Mutating a minibinder against the ATP synthase epsilon chain

The target is the ATP synthase epsilon chain of Pelagibacter ubique: MSEEFKIEIVNPEKSFLSKEDVTEVVVPAFEGEMGILKDHISIISFLKPGIIKIFSKSGEDNYYVEDGIVEFKNNNLSVLTSSIFNIKDIDKDKISELLTQAEENSKNSDITDQNKYLVDQKIDVLKTLN

The starting design is a helical minibinder of 86 residues: SEEAKMARLEERVGRAEAKRERLAASDDPADRRRYLQLSMELIRLAIGVRKVERRLNGESPEGDEEDEEELRRYMAEYEERERRRQ

Predicted structure:
Amino acid sequence: MSEEFKIEIVNPEKSFLSKEDVTEVVVPAFEGEMGILKDHISIISFLKPGIIKIFSKSGEDNYYVEDGIVEFKNNNLSVLTSSIFNIKDIDKDKISELLTQAEENSKNSDITDQNKYLVDQKIDVLKTLN
Amino acid sequence: SEEAKMARLEERVGRAEAKRERLAASDDPADRRRYLQLSMELIRLAIGVRKVERRLNGESPEGDEEDEEELRRYMAEYEERERRRQ
Repeated sequence: MSEEFKIEIVNPEKSFLSKEDVTEVVVPAFEGEMGILKDHISIISFLKPGIIKIFSKSGEDNYYVEDGIVEFKNNNLSVLTSSIFNIKDIDKDKISELLTQAEENSKNSDITDQNKYLVDQKIDVLKTLN
Repeated sequence: SEEAKMARLEERVGRAEAKRERLAASDDPADRRRYLQLSMELIRLAIGVRKVERRLNGESPEGDEEDEEELRRYMAEYEERERRRQ
């Protein structure tokens, strides 16, 4: 039998996603991509720009995130993020808009070295989405 | 003692989780804001738990400052994004 657990993703405007038949989630943690399965140890991790991949019996659902905090506890994965998009809903015009904004921020923002790292990661991810 | 600190943290975690759970199904914007606030509280508590665990396991305290710095960075980015979205 597949081992299933729950994910909930919270966006400040609304609950973005709640799904209970999840078999694995891959998150773009600062330490690198991290795969979370049922009965994973309790963790908290911070997300960099990247792709959250949600696997279930119905297939794979992918979301672009620009930030976030994940907590896994008691077979519940909670993701708090301020910027998330379903990959299926992002067209090329939106990707271009996000990329232009990120490139502007990288060059003209009065930001720390760490924040520039995060903006550059965002640019790299957006380029892979075309 | 570190064990006493852990017990207090776990009790606070339990109370915060119970409050958040009662808000989980609500679509009311005020309840969604409170849900997020409780999620942030739980994250701060989880960082506290990691501090105590490091002490109990004899681990280096360097992770304490790193966890706090990353949380501060996330909070700053979150607040800035909220301001721009409105």

The site is a stretch of target strands carrying the hydrophobic residues V10, I44, F46, I69 and L80, along with E8 and E71. Loops border it, including N11 to F16, D67, G68 and S82. The binder lays its second and third helices across this surface.

All structures and binding outcomes here are computed predictions, and none has been measured in an experiment. Each variant mutates the running best, which begins as the starting design, and mutations always refer to the binder.

1. Would one anticipate weaker binding from R32->F with E77->D? R32, on helix 2, grazes target K14 and S15, while E77, on helix 3, has no steady partner. Prediction: Yes, weaker binding is anticipated. The variant cannot be placed on the target with confidence, so there are no reliable contacts to explain the loss.

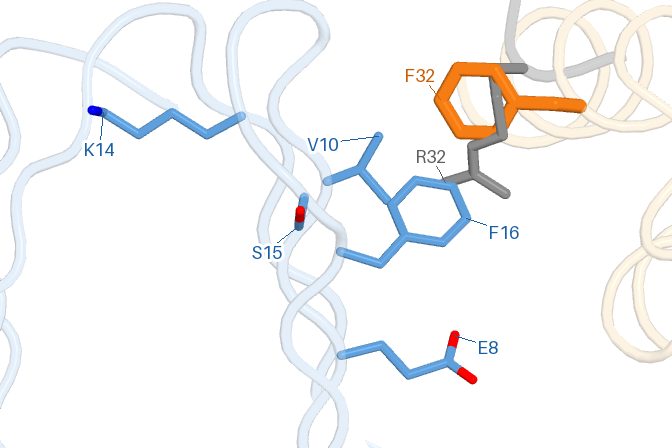
R32->F near target E8, V10, K14, S15 and F16, with the old side chain gray, the new one orange and target residues blue. Here and below, any dashes link polar atoms that lie close in one sampled model; the description keeps to bonds found in a majority of the models.

2. Is I43->V enhancing, neutral or detrimental for affinity? I43, on helix 2, rests against target I44, I69 and L80. Prediction: Neutral, so the starting design stays. The shorter valine loses L80 but keeps both target isoleucines, which appears to be enough.

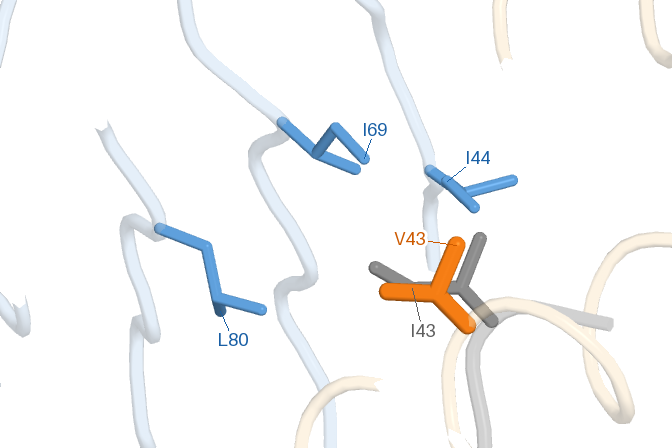
I43->V with target I44, I69 and L80.

3. Would Y35->H hurt how this binder sticks? Y35, on helix 2, hydrogen-bonds to target E8 and lies against V10. Prediction: No, likely no real effect, and the mutation is not kept. Histidine only brushes E8, suggesting that the tyrosine's hydrogen bond adds little.

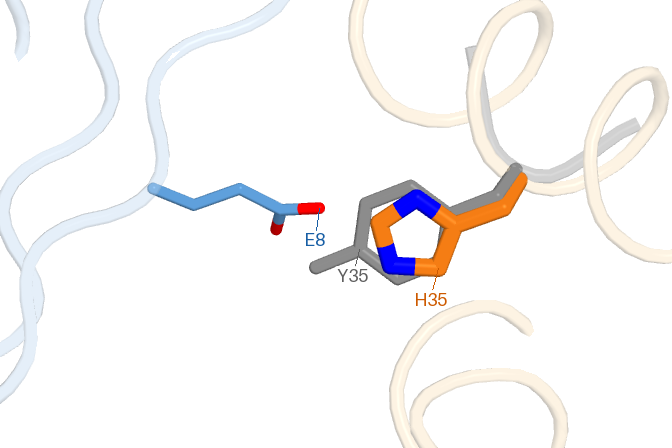
Y35->H beside target E8, with the old binder laid onto the new pose.

4. Would one expect D67->M with E70->M to bind less well than the running best? Both sit on helix 3, where binder D67 skims target F46 and E70 packs against it. Prediction: No, better binding is expected, and this becomes the running best. Both methionines touch F46, and M67 also reaches target I44, although binder A46 and R50 lose their hold there. Flexible, greasy side chains probably suit this hydrophobic patch better than carboxylates, but neither mutation can be credited alone.

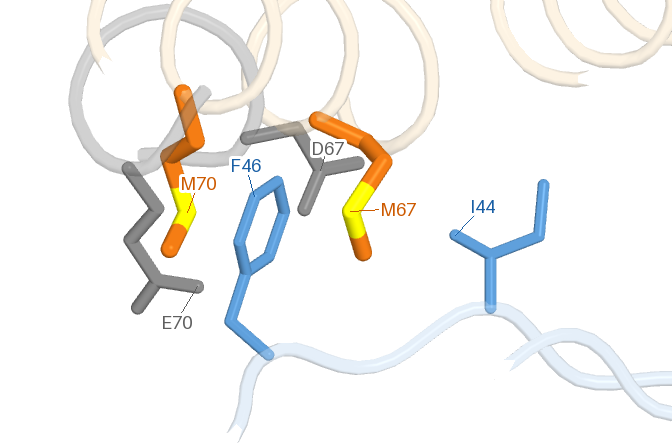
D67->M and E70->M with target I44 and F46.

5. How would you classify I43->L with Y74->L: enhancing, neutral or detrimental? I43 now touches target I44, I69, E71 and L80. Y74, on helix 3, covers target D67, G68 and I69 and hydrogen-bonds to that aspartate. Prediction: Detrimental. L43 keeps only I69 and L80, while L74 meets target G68, I69, L80 and S82. Leucine has no hydroxyl, so the lost hydrogen bond may contribute, as may the reduced packing at 43.

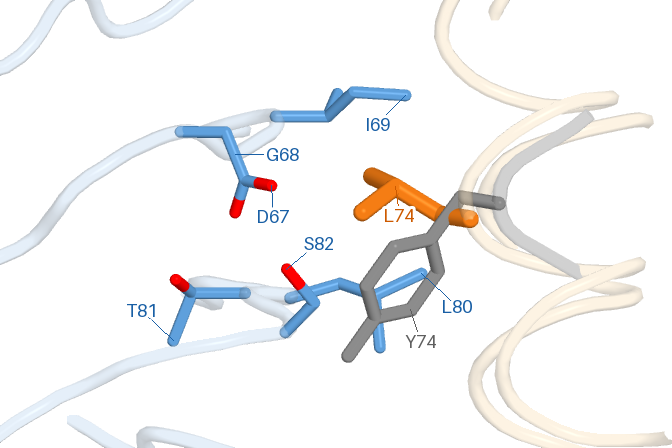
Y74->L with target D67, G68, I69, L80 and S82, the old binder laid onto the new pose.

6. Would R32->K with R50->A hurt binding? R32 leans on target F16, and R50, further along helix 2, only just reaches target I44. Prediction: Yes, it is predicted to hurt badly. No reliable binding arrangement emerges. The modest contacts of the two arginines do not explain so large a loss.

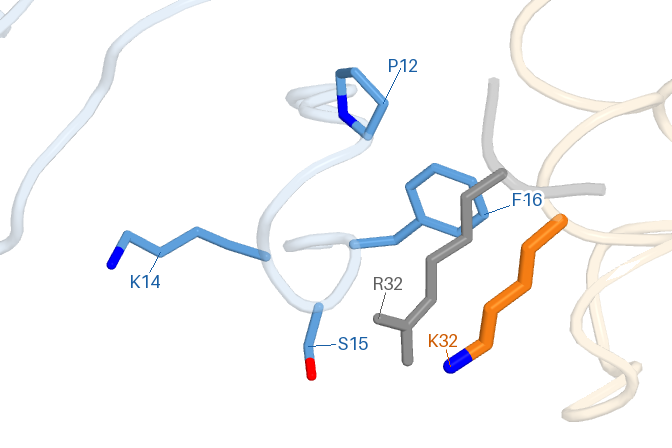
R32->K with target P12, K14, S15 and F16.

7. Should we anticipate weaker binding from L71->Y? L71, on helix 3, sits against target F46. Prediction: Yes, weaker binding is anticipated. The tyrosine leaves F46 and merely grazes target I69, while binder R32 and Y35 lose target F16. A larger ring with a polar tip may fit poorly where leucine sits.

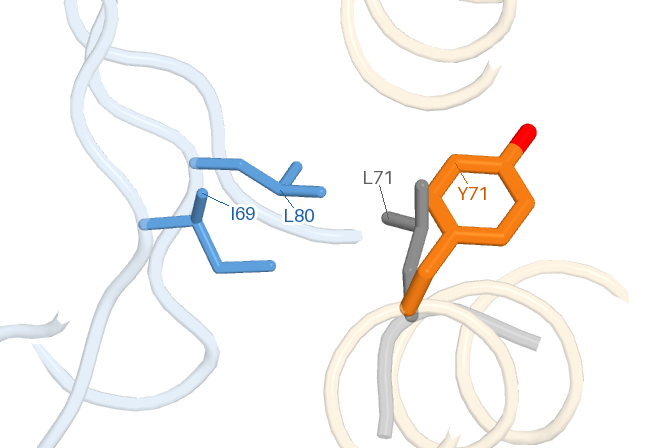
L71->Y with target I69 and L80, the old binder laid onto the new pose.

8. Is Y35->F with R81->S enhancing, neutral or detrimental? Y35 hydrogen-bonds to target E8 and touches V10 and F16. R81, on helix 3, forms a salt bridge with target D67 and a hydrogen bond with S82. Prediction: Detrimental. The binder shifts, leaving F35 faintly touching E8 and S81 brushing target P12 and E13. Short, uncharged serine cannot replace the salt bridge, a plausible cause, though the pair cannot be separated.

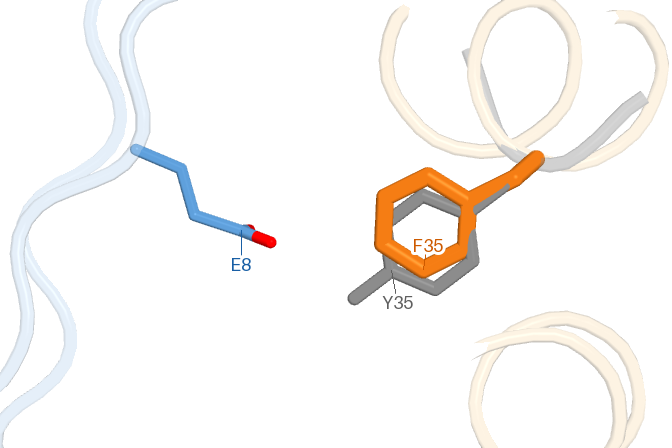
Y35->F beside target E8, with the old binder laid onto the new pose.

9. Would M40->V loosen the binder's hold? M40, on helix 2, contacts target L80. Prediction: Yes, it is predicted to hurt. Valine still meets L80, but binder I43 loses target I44 and E71, and binder Y74 loses its hydrogen bond to target D67. A short, branched side chain may change how the helices settle.

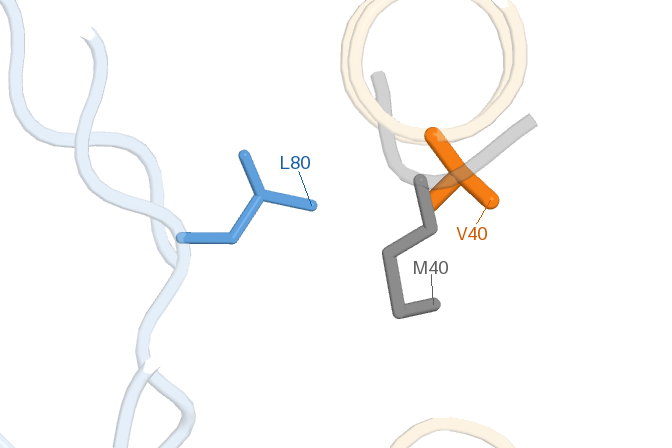
M40->V beside target L80.

10. Would one anticipate the M67->F variant to bind less well than the running best? M67 lies across target I44 and F46. Prediction: Yes, much weaker binding is anticipated. The binder's placement becomes uncertain. Hydrophobicity alone seems insufficient here, perhaps because a rigid ring cannot adapt to the surface as methionine does.

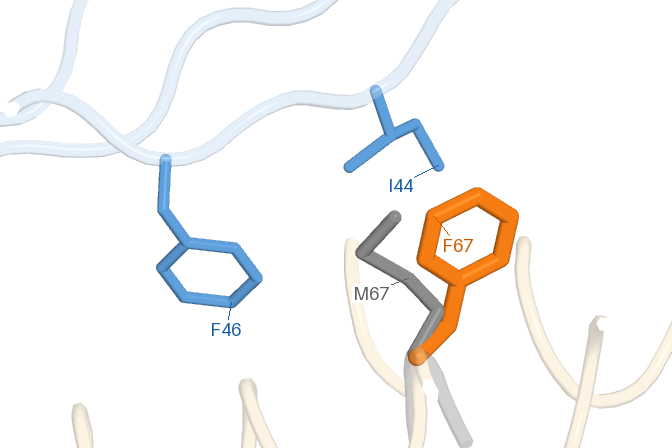
M67->F with target I44 and F46, the variant laid onto the earlier design's pose.

11. How does L36->F affect affinity: enhancing, neutral or detrimental? L36, on helix 2, touches target V10, P12 and L80. Prediction: Strongly enhancing, and this becomes the running best. Phenylalanine keeps those partners and adds target N11 and T81. Binder M40 gains target I69, while binder I43 lets go of I69 and L80. The broad ring probably fills the space between the target's loop and strands more completely.

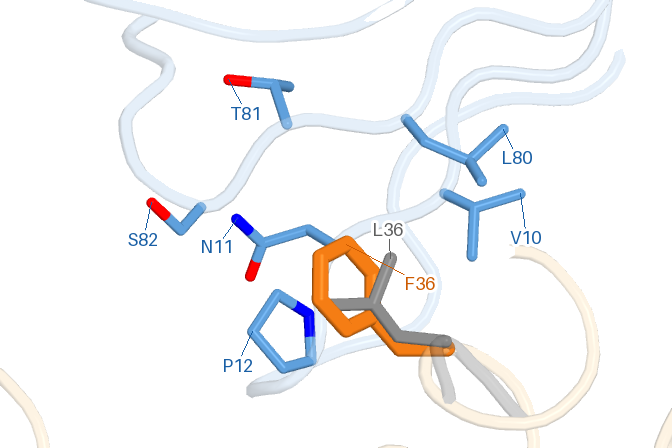
L36->F with target V10, N11, P12, L80, T81 and S82.

12. Would Y35->L with I43->V hurt how the binder sticks? Y35 hydrogen-bonds to target E8 and rests on V10, while I43 now touches only target E71. Prediction: No, it should help, and both mutations are carried forward. L35 nestles against target V10 and F16, and V43 meets target I44. Binder A24 also reaches F16, and binder R32 hydrogen-bonds to target S15 and the E13 backbone. Nonpolar packing at 35 may drive the gain, since I43->V alone is neutral in variant 2, though in a different background.

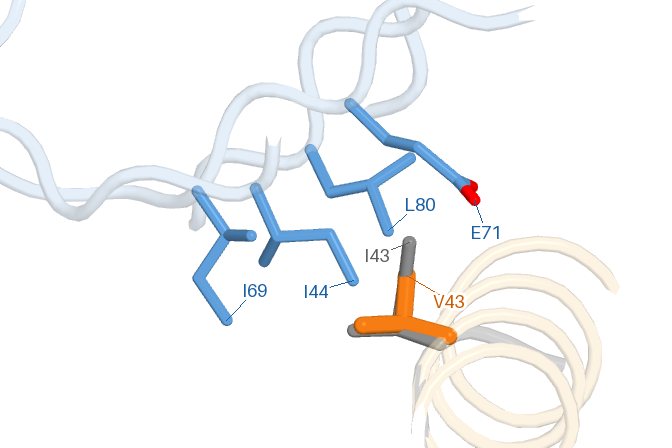
I43->V with target I44, I69, E71 and L80.

13. Would one expect weaker binding from R50->F with Y74->G? R50 rests on target I44. Y74 covers target D67, G68 and I69, hydrogen-bonding to D67 and the S82 backbone. Prediction: Yes, far weaker binding is expected. No trustworthy pose is found. Glycine removes the whole side chain and tends to destabilize helices, making it a likely cause, although F50 could contribute.

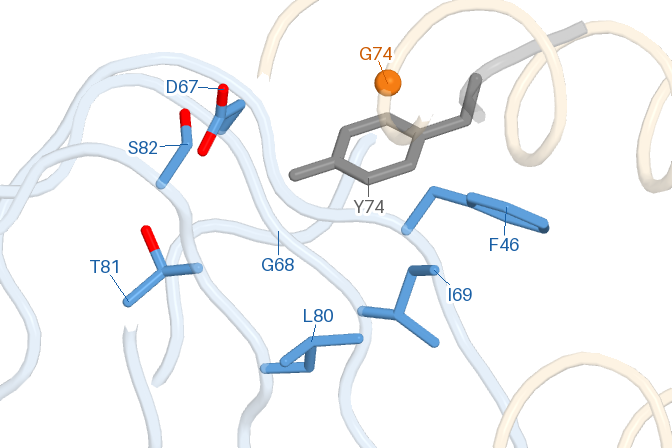
Y74->G with target F46, D67, G68, I69 and L80 to S82.

14. Is L35->M with F36->H enhancing, neutral or detrimental? L35 touches target V10 and F16, and F36 spans target V10 to P12 and L80 to S82. Prediction: Strongly detrimental. The binder moves, leaving M35 without a steady partner and H36 grazing target N115 and L118, outside the site. Polar histidine is probably a poor substitute in this hydrophobic spot, though its effect is not isolated.

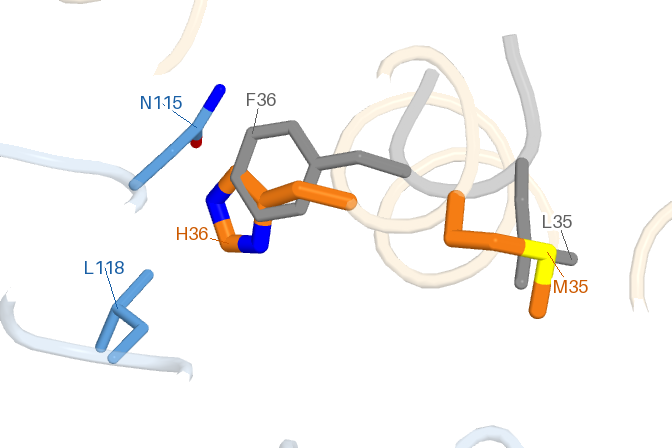
L35->M and F36->H with target N115 and L118, the old binder laid onto the new pose.

15. Would R33->Y with M40->E hurt binding? R33, on helix 2, touches target P12 and forms a salt bridge with E13, while M40 lies on target I69 and L80. Prediction: Yes, it is predicted to hurt severely. The complex cannot be modelled confidently. Losing the salt bridge and putting a charge against hydrophobic residues are both plausible reasons.

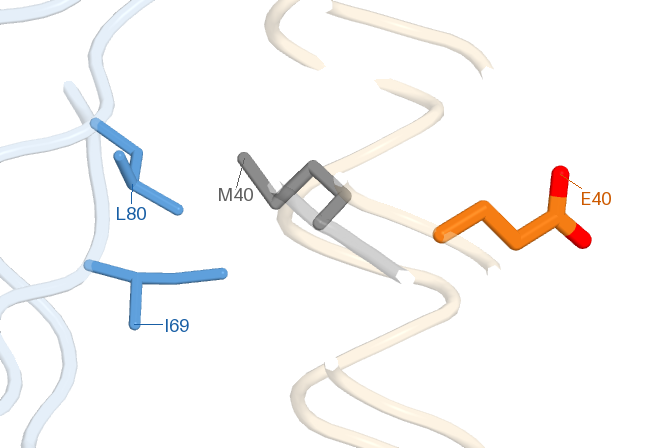
M40->E with target I69 and L80, the variant laid onto the earlier design's pose.

16. Should we anticipate that S39->H binds less well than the running best? S39, on helix 2, contacts target L80. Prediction: Yes, weaker binding is anticipated. Histidine keeps L80 and adds target V10, but binder R20 loses its salt bridge to target E8, binder A24 leaves target F16, and binder R32 loses the target E13 backbone. These losses may outweigh the local gain.

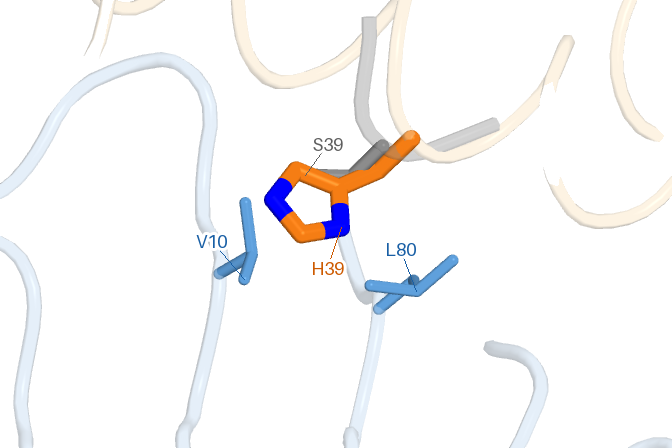
S39->H with target V10 and L80.

17. How would you classify A24->I with S39->Y: enhancing, neutral or detrimental? A24, on helix 1, touches target F16, and S39 touches target L80. Prediction: Neutral, so neither is kept. I24 stays on F16, while Y39 hydrogen-bonds to target E8 and spreads over V10, F16, S78 and L80. A large residue can apparently fit at 39, and the contacts do not explain why nothing is gained.

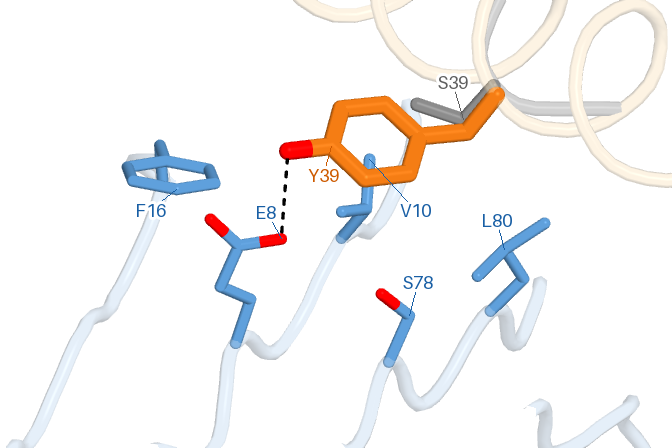
S39->Y with target E8, V10, F16, S78 and L80.

18. Would F36->Y with R50->Q weaken the binder's hold? F36 sits among target V10 to P12 and L80 to S82, and R50 leans on target I44. Prediction: Yes, it is predicted to hurt. Y36 keeps every partner except S82, Q50 scarcely reaches I44, and binder R32 loses its hydrogen bonds to target E13 and S15. Either the added hydroxyl or the shorter side chain at 50 could be responsible.

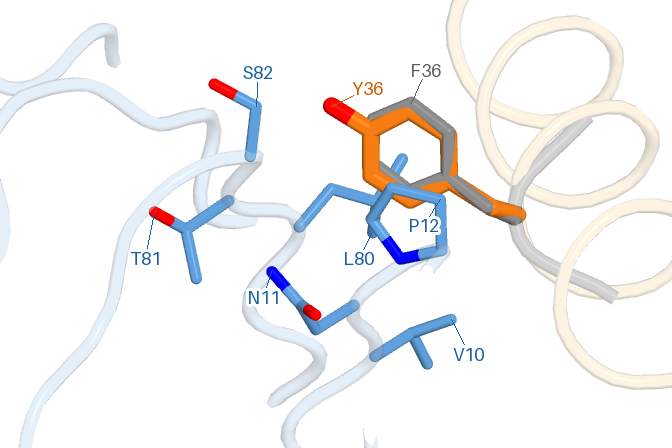
F36->Y with target V10, N11, P12, L80, T81 and S82.

19. Would one anticipate weaker binding from F36->L? F36 contacts target V10, N11, P12, L80, T81 and S82. Prediction: Yes, much weaker binding is anticipated. Leucine misses N11 and T81, binder A24 loses target F16, and binder R32 loses its bonds to target E13 and S15. This mirrors variant 11 and suggests that the ring also helps seat other binder residues against the loop.

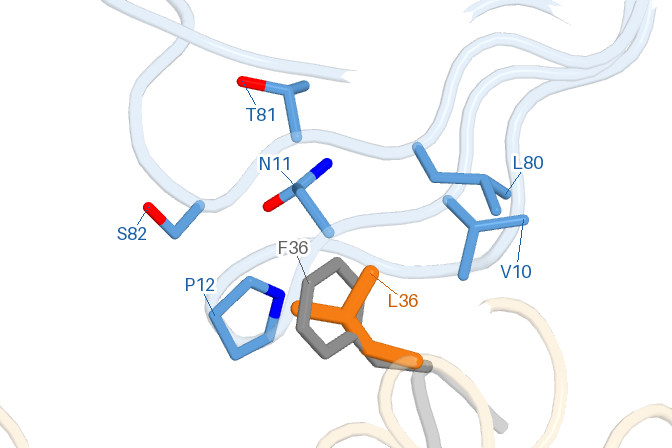
F36->L with target V10, N11, P12, L80, T81 and S82.

The best design overall is variant 12, which carries Y35->L, L36->F, I43->V, D67->M and E70->M. It is predicted to bind far better than the start, with a confidently modelled interface.

Its sequence is: SEEAKMARLEERVGRAEAKRERLAASDDPADRRRLFQLSMELVRLAIGVRKVERRLNGESPEGDEEMEEMLRRYMAEYEERERRRQ

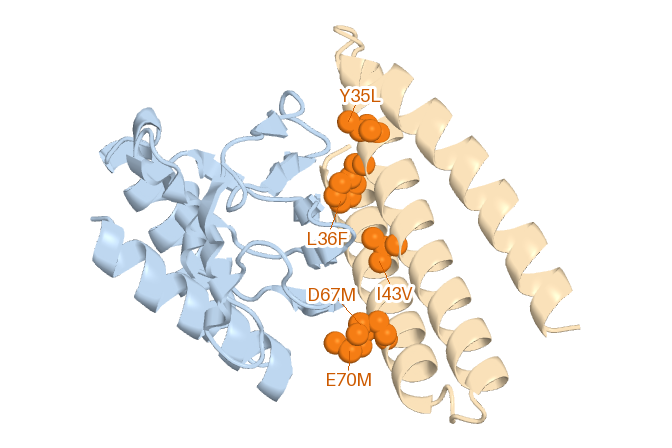
The final complex, with the target pale blue, the binder pale orange and side chains that differ from the start as orange spheres.

What does this target want from a binder? Most clearly, the predictions favor phenylalanine at binder position 36, against target V10, P12 and L80. Around it they favor nonpolar side chains: leucine at 35 on target V10 and F16, methionine at 40 on target I69 and L80, and valine or isoleucine at 43. On helix 3, they favor the methionine pair at 67 and 70 and leucine at 71, covering target I44, F46 and I69.

At the polar rim, the favored design keeps binder Y74 and R81 on target D67 and S82, and binder R32 and R33 on the loop around target E13. It also keeps binder R50 beside target I44. Every variant replacing one of these is predicted to bind less well, but each carries a second mutation, so their individual worth is uncertain.

The predictions argue against leucine at 36, histidine at 39, valine at 40, phenylalanine at 67 and tyrosine at 71. Less directly, they discourage acidic residues over the hydrophobic strands and more polar rings at 36. Extra bulk and extra contacts are no guarantee of better predicted binding, so judge each mutation by what happens across the whole interface.